# Designing a minibinder for the alpha subunit of acetyl/propionyl-CoA carboxylase

The target is taken from the alpha subunit of a bacterial acetyl/propionyl-CoA carboxylase.

Target sequence: MASEITAPLPGKIVRMDIEVGSSVEEDMEILAIEAMKMENIIYAPCDGTIEKILKKVGDEVEEGDVIATVA

Starting binder sequence: GAKRSYTITVEVEFEMEDENGNPVPAVVIKTRTLGKGKSSSVLLGFSSASGLSKKNRRRVKRALRKAKREMRRLEREVRREARRARRRRRSR

Computed backbone of the complex, before any changes:
């Protein structure tokens, strides 16, 4: 089932560990968002394959923005 | 009414170590919305941009597994209660 990986907080994407076609498992480390001088590590919400990546390192995001999708 | 989506949030607090070995509080958060498809993110805050040490990575993994287990337990409870409530509303 498809799922959206969303930004849980506003910030800047500083690391992206996935690309389209990557196989992910729930709780696998996939990217990091920097906010207020802290890194926040985002983990995959489910098992699957990365279908789309809509943001890149350096992009600023707001809470709820879709960063990637998993199919 | 007829709209029935449930949002479940699980937080697991634990400790990590900073670069100097000092204890630093950390939390993993899982959120899941039942009934509307799923969007969940796990947030872990720490002060280092260099990534997690092997020790801290193990601590995070343990916390994530605990959160996952608790989330699954709560999902079952919520689904069971939603099913019971639906039966009561429809009649005997």
């Amino acid at each position: 089932m498809a799922s959206e990986i969303t930004a849980p907080l506003p910030g800047k994407i500083v690391r992206m560990d996935i690309e389209v076609g990557s196989s992910v498992e729930e709780d696998m480390e996939i990217l990091a968002i920097e906010a207020m001088k802290m890194e926040n590590i985002i983990y995959a919400p489910c098992d699957g394959t990365i279908e789309k990546i809509l943001k890149k390192v350096g992009d600023e995001v707001e809470e709820g923005d879709v960063i990637a999708t998993v199919a | 009414g007829a709209k029935r989506s449930y949002t479940i949030t699980v937080e697991v607090e634990f400790e990590m170590e900073d670069e100097n070995g000092n204890p630093v509080p950390a939390v993993v958060i899982k959120t899941r919305t039942l009934g509307k498809g799923k969007s969940s993110s796990v947030l872990l805050g720490f002060s280092s941009a260099s990534g997690l040490s092997k020790k801290n990575r193990r601590r995070v993994k343990r916390a994530l597994r605990k959160a996952k287990r608790e989330m699954r337990r709560l999902e079952r409870e919520v689904r069971r209660e939603a099913r019971r409530a639906r039966r009561r509303r429809r009649s005997r």

All structures and outcomes here are computed predictions, and none has been tested experimentally.

1. The first replacement is L64Y, in the binder's helix, where leucine packs against target D27 and Y43. Predicted affinity falls far below that of the parent, the best design so far, which is retained. The variant has no reliable docked pose, so its contacts cannot be read. A plausible explanation is that the space beside Y43 fits leucine closely and cannot take a larger, rigid ring.

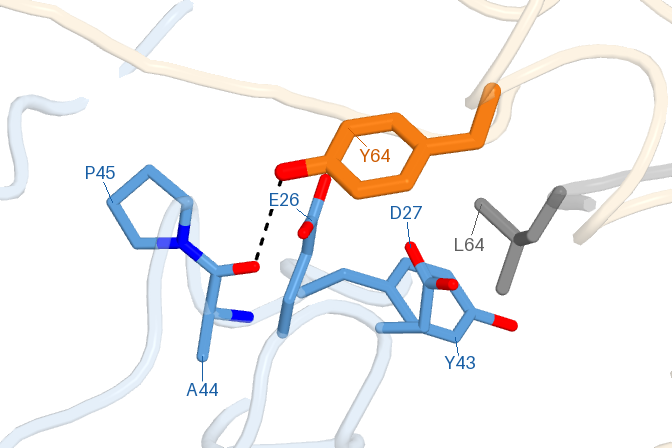
L64Y beside target D27 and Y43, with the old side chain in gray, the new one in orange and target residues in blue. Only one of the repeated predictions is pictured each time, with dashes for its possible hydrogen bonds; the text goes by what most predictions agree on, which may be fewer bonds.

2. L44Y changes a binder loop residue that only grazes target N40 and I41. Predicted binding holds steady, and the parent stays. The tyrosine rests on target P8, and binder S47 gains a hydrogen bond to the backbone of target E39. The position seems to have room for a ring, though the new contacts bring no clear benefit.

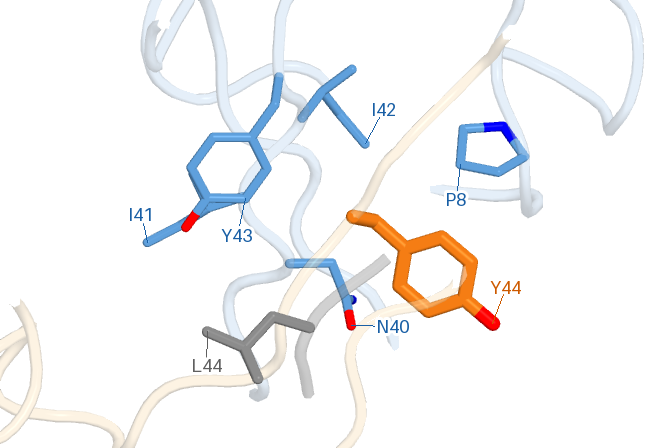
L44Y near target P8, N40 and I41, with the old binder superposed on the new pose.

3. V60E replaces a helix valine that lies against target Y43. With this change the binder is expected to hold the target more loosely, so the valine is kept. The glutamate hydrogen-bonds to Y43 but sits near target E29, while binder L52 loses target I41 and binder K68 loses target E26. Repulsion between the carboxylates probably outweighs the new bond.

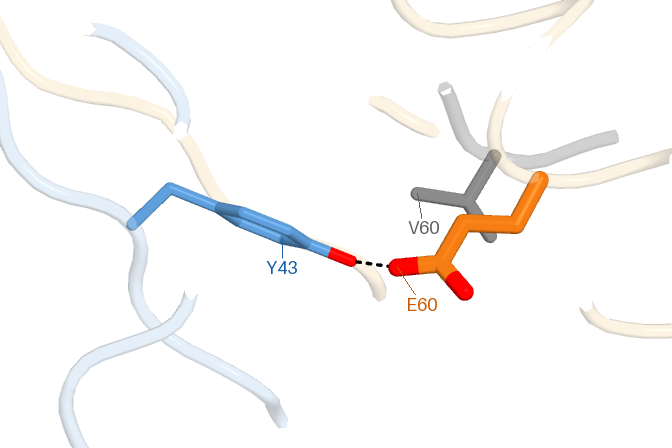
V60E next to target Y43.

4. K38E reverses a charge on the binder's third strand, where lysine brushes target M1 and E4. Set against the parent, the variant is a weaker predicted binder and is dropped. The glutamate makes no persistent contact with the target. Even a loosely placed positive charge may be useful near E4, where a negative one would be repelled.

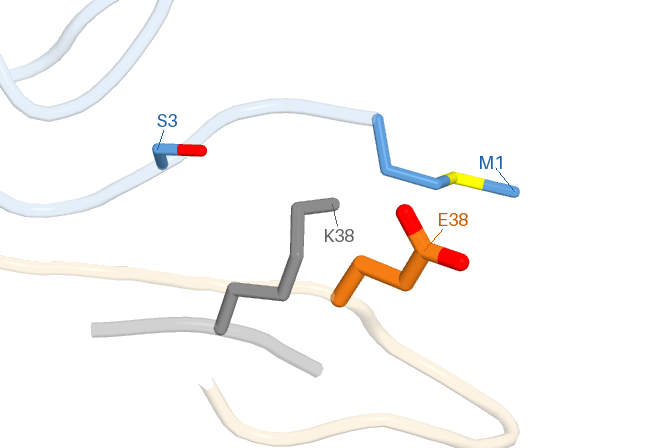
K38E near target M1 and S3.

5. L52W enlarges a binder loop residue that packs on target I41. The computed affinity declines, and leucine remains. Tryptophan still lies against I41, so the contacts do not explain the loss. The bulky indole may simply be harder to accommodate in this loop.

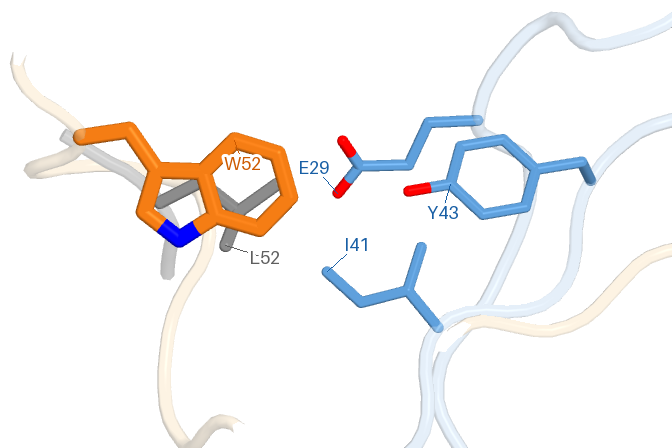
L52W with target E29, I41 and Y43.

6. L64V shortens the helix leucine that meets target D27 and Y43. Predicted binding deteriorates sharply, and the parent stands. As with tyrosine, no dependable pose emerges. Valine is nonpolar, but it has less reach and branches at the beta carbon, which helices tend to disfavor. Hydrophobicity alone appears insufficient here.

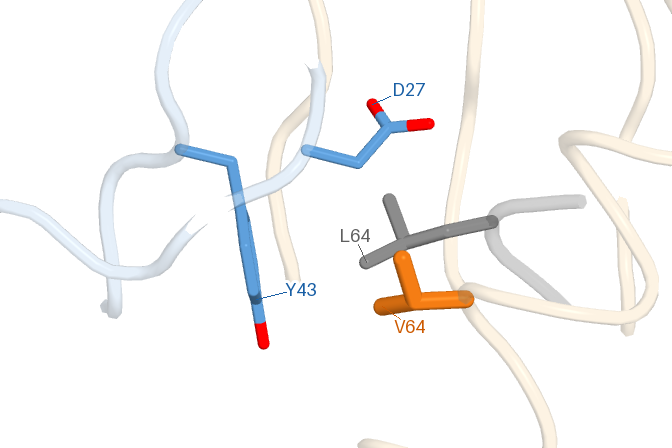
L64V beside target D27 and Y43.

7. K68R exchanges one basic residue for another, one helical turn beyond L64, where lysine packs against target E26. The binder is now predicted to grip the target far more tightly, and this variant becomes the parent. Arginine also packs on E26, and the contacts change elsewhere. Binder G37 and S39 gain backbone hydrogen bonds with target E4 and T6, respectively, and binder K38 settles against T6, while the salt bridge from binder R57 to target E29 is lost. The broad guanidinium group may seat the helix against this acidic loop in a way that lets the third strand pair more fully, although that link is an inference.

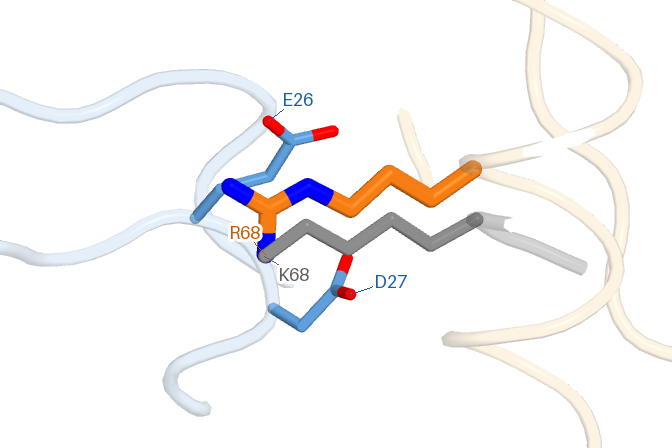
K68R by target E26 and D27.

8. L43R alters a third-strand leucine that pairs its backbone with target I41 and packs its side chain on I41 and Y43. Compared with the new parent, this is a far weaker binder in the prediction, and it is set aside. The pose shifts, leaving arginine only skimming target M38, E39 and N40. Binder V42 picks up target Y43, but binder G37 and S39 lose their backbone bonds to target E4, and binder K38 leaves target T6. A charged group is probably a poor substitute on this nonpolar patch.

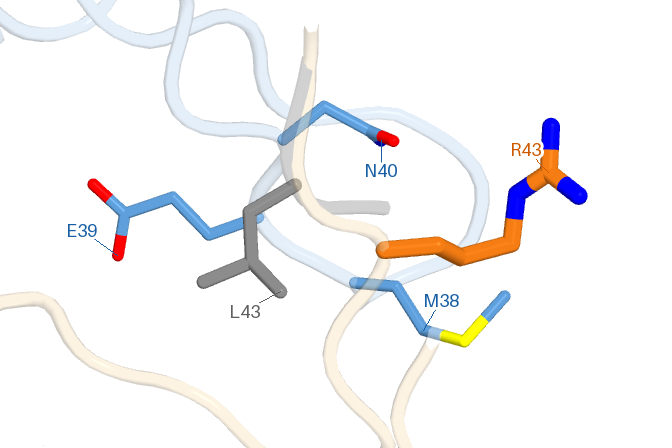
L43R near target M38, E39 and N40, with the old binder overlaid on the new pose.

9. R68D puts a short acidic side chain in place of the arginine that packs on target E26. Modelled affinity drops steeply, so arginine is retained. The aspartate brings its negative charge close to E26, and the return of the salt bridge between binder R57 and target E29 does not compensate. Together with K68R, this suggests that the site wants both reach and positive charge.

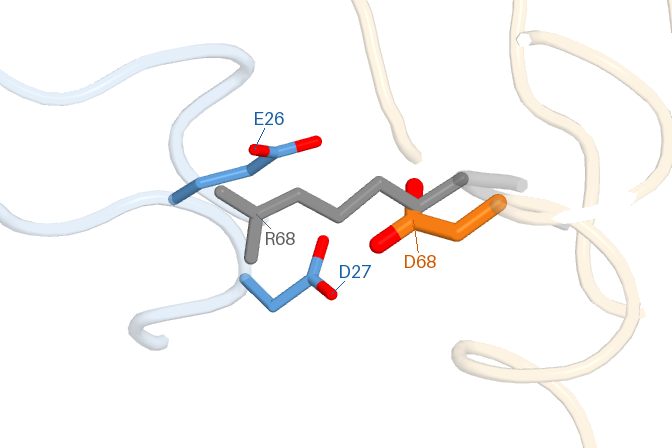
R68D by target E26 and D27.

10. S39A removes a hydroxyl from the third strand. The serine hydrogen-bonds through its backbone to target E4 and T6 and packs against target P45. Predicted binding improves, and the variant becomes the parent, now carrying both K68R and S39A. Alanine keeps the same contacts, so they offer no direct explanation. The bonds do not need the hydroxyl, and a methyl group may sit more comfortably against the proline ring.

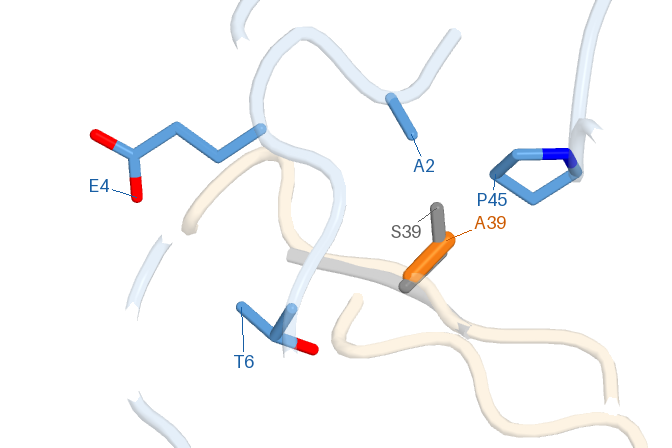
S39A among target A2, E4, T6 and P45.

11. L64T places a small polar residue where leucine touches target D27 and Y43. The resulting binder is expected to bind far more loosely and is not carried forward. Threonine keeps D27 but loses Y43. Along the interface, binder L44 comes to pack on target N40, while binder G45 loses its hydrogen bond to that residue. Like valine, threonine is short and beta-branched, and it probably cannot fill the space against the aromatic ring.

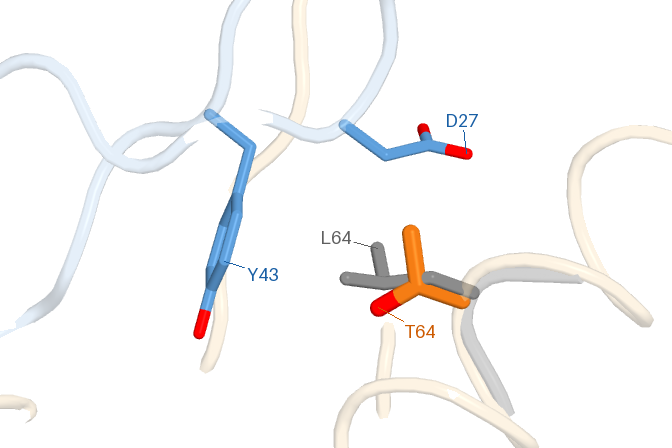
L64T beside target D27 and Y43.

12. F46Y adds a hydroxyl to a binder loop residue whose backbone hydrogen-bonds with that of target E39. The variant is about equivalent to the parent in predicted binding, and phenylalanine stays. Tyrosine makes the same bond. Since the contact runs through the main chain, a small addition at the tip of the ring presumably matters little.

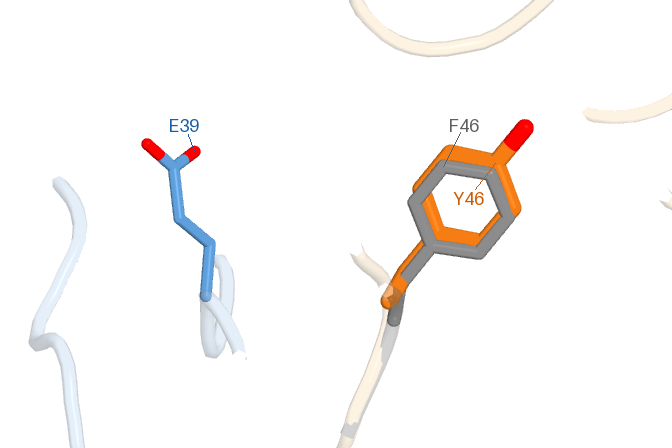
F46Y next to target E39.

13. S41H changes a third-strand serine that pairs with the backbone of target Y43 and also packs against that residue. Computed affinity shows a large decline, leaving the parent in place. Histidine contacts target E26 and P45 instead of Y43. Binder K38 comes away from target E4 and T6, and binder A39 loses its backbone pairing with T6. The imidazole is probably too bulky for a place where the two main chains must approach closely.

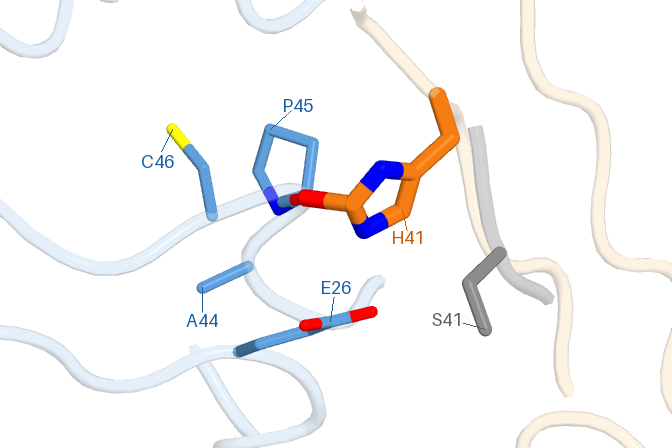
S41H near target E26, A44 and P45, with the old binder superposed on the new pose.

14. L43D introduces an acid at the strand leucine that pairs with target I41 and covers I41 and Y43. Binding is predicted to suffer badly, and the variant is discarded. No trustworthy pose is found. With both charges faring poorly here, the likely requirement is a nonpolar side chain, and aspartate has the added drawback of being a poor strand former.

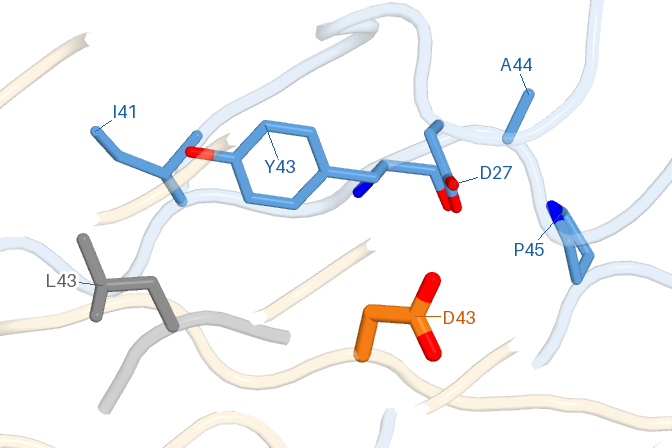
L43D near target D27, I41 and Y43, with the variant overlaid on the earlier design's pose.

15. L64K sets a long basic side chain in place of the leucine against target D27 and Y43. The binder is predicted to hold the target much more weakly, so leucine again remains. There is no well-defined pose. Although lysine could in principle pair with D27, the replacements at this position together suggest that leucine's particular shape and nonpolar surface matter more than charge complementarity.

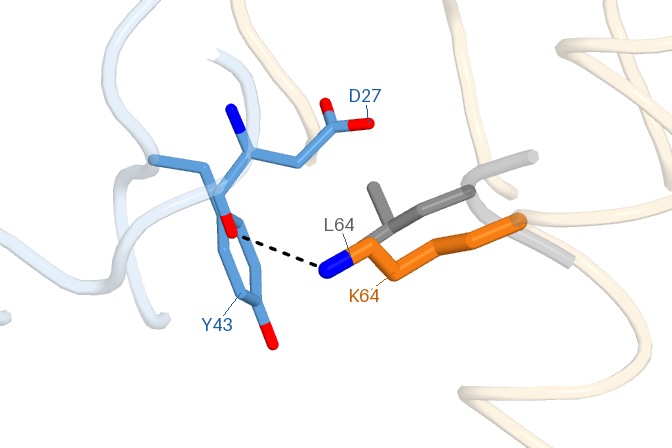
L64K beside target D27 and Y43.

16. V42L lengthens a third-strand valine that nestles among target P8, N40 and I42. Next to the parent, the variant is a much weaker predicted binder and is not kept. Leucine touches P8 but loses N40 and I42. The compact, beta-branched valine suits a strand and seems to fit this hollow in a way the longer side chain cannot.

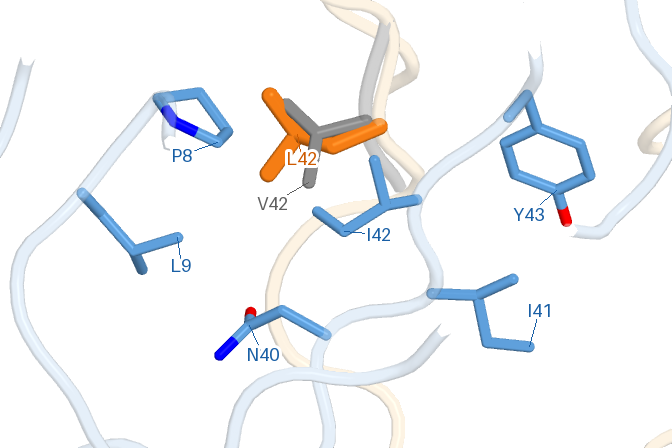
V42L among target P8, N40 and I42.

17. G45L adds a side chain to a binder loop glycine whose backbone hydrogen-bonds to target N40. Predicted affinity falls a long way, and the parent is unchanged. The pose moves, and leucine makes only glancing contact with N40. At the far end of the strand, binder G37 loses its bond to target E4, and binder K38 loses target E4 and T6. Glycine probably allows a close approach or a backbone conformation that leucine cannot match.

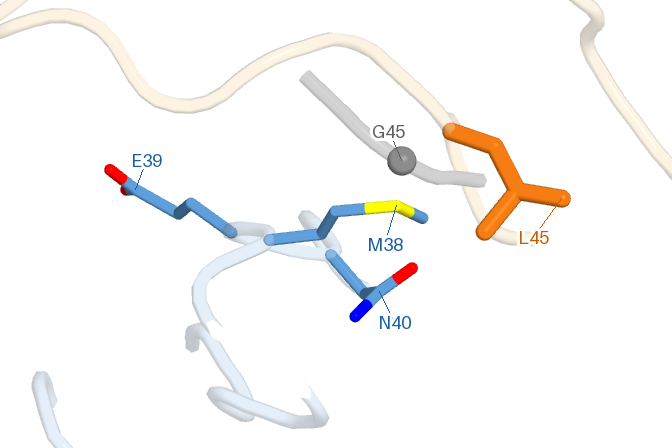
G45L near target M38, E39 and N40.

The best design overall is the variant from step 10, carrying K68R and S39A. It is predicted to bind far better than the starting design, with a confidently modelled interface.

Final binder sequence: GAKRSYTITVEVEFEMEDENGNPVPAVVIKTRTLGKGKASSVLLGFSSASGLSKKNRRRVKRALRKARREMRRLEREVRREARRARRRRRSR

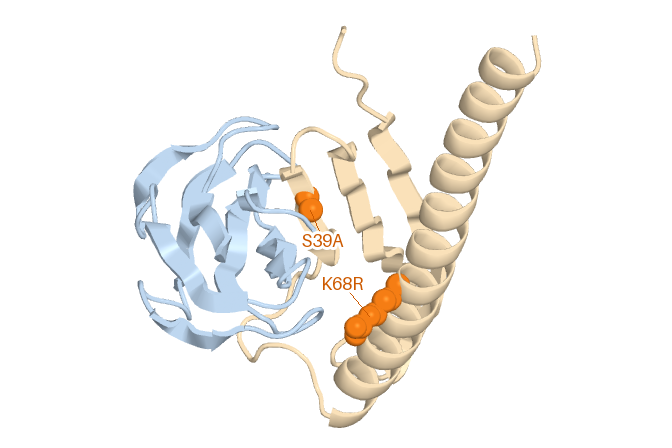
The final complex, with the target in pale blue, the binder in pale orange and the side chains that differ from the start as orange spheres.

For this target, the predictions favor a binder that pairs a strand with exposed target backbone and lays a helix alongside. Binder G37 and A39 pair with the target's N-terminal stretch from S3 to T6, while binder S41, L43 and F46 pair with target Y43, I41 and E39, respectively. Close fit is preferred along this segment: alanine at binder position 39, a small residue such as serine at 41, valine at 42 and glycine at 45. Added bulk at 41, 42 or 45 is best avoided, whereas 44 and 46 accept tyrosine without predicted gain.

The target's I41 and Y43 call for aliphatic side chains of the right size, supplied by binder L43, L52, V60 and L64. The predictions disfavor either charge at 43, tryptophan at 52 and every alternative tried at 64.

Around this core, the target's acidic residues favor basic partners. Arginine is the best residue tried at binder position 68, against target E26, and binder K30, which is never varied, forms salt bridges with target E26 and D27. Lysine at binder position 38 lies against target E4. Acids at binder positions 38, 60 and 68 all weaken predicted binding, so positive charge is best placed at the rim, with the center kept uncharged and closely packed.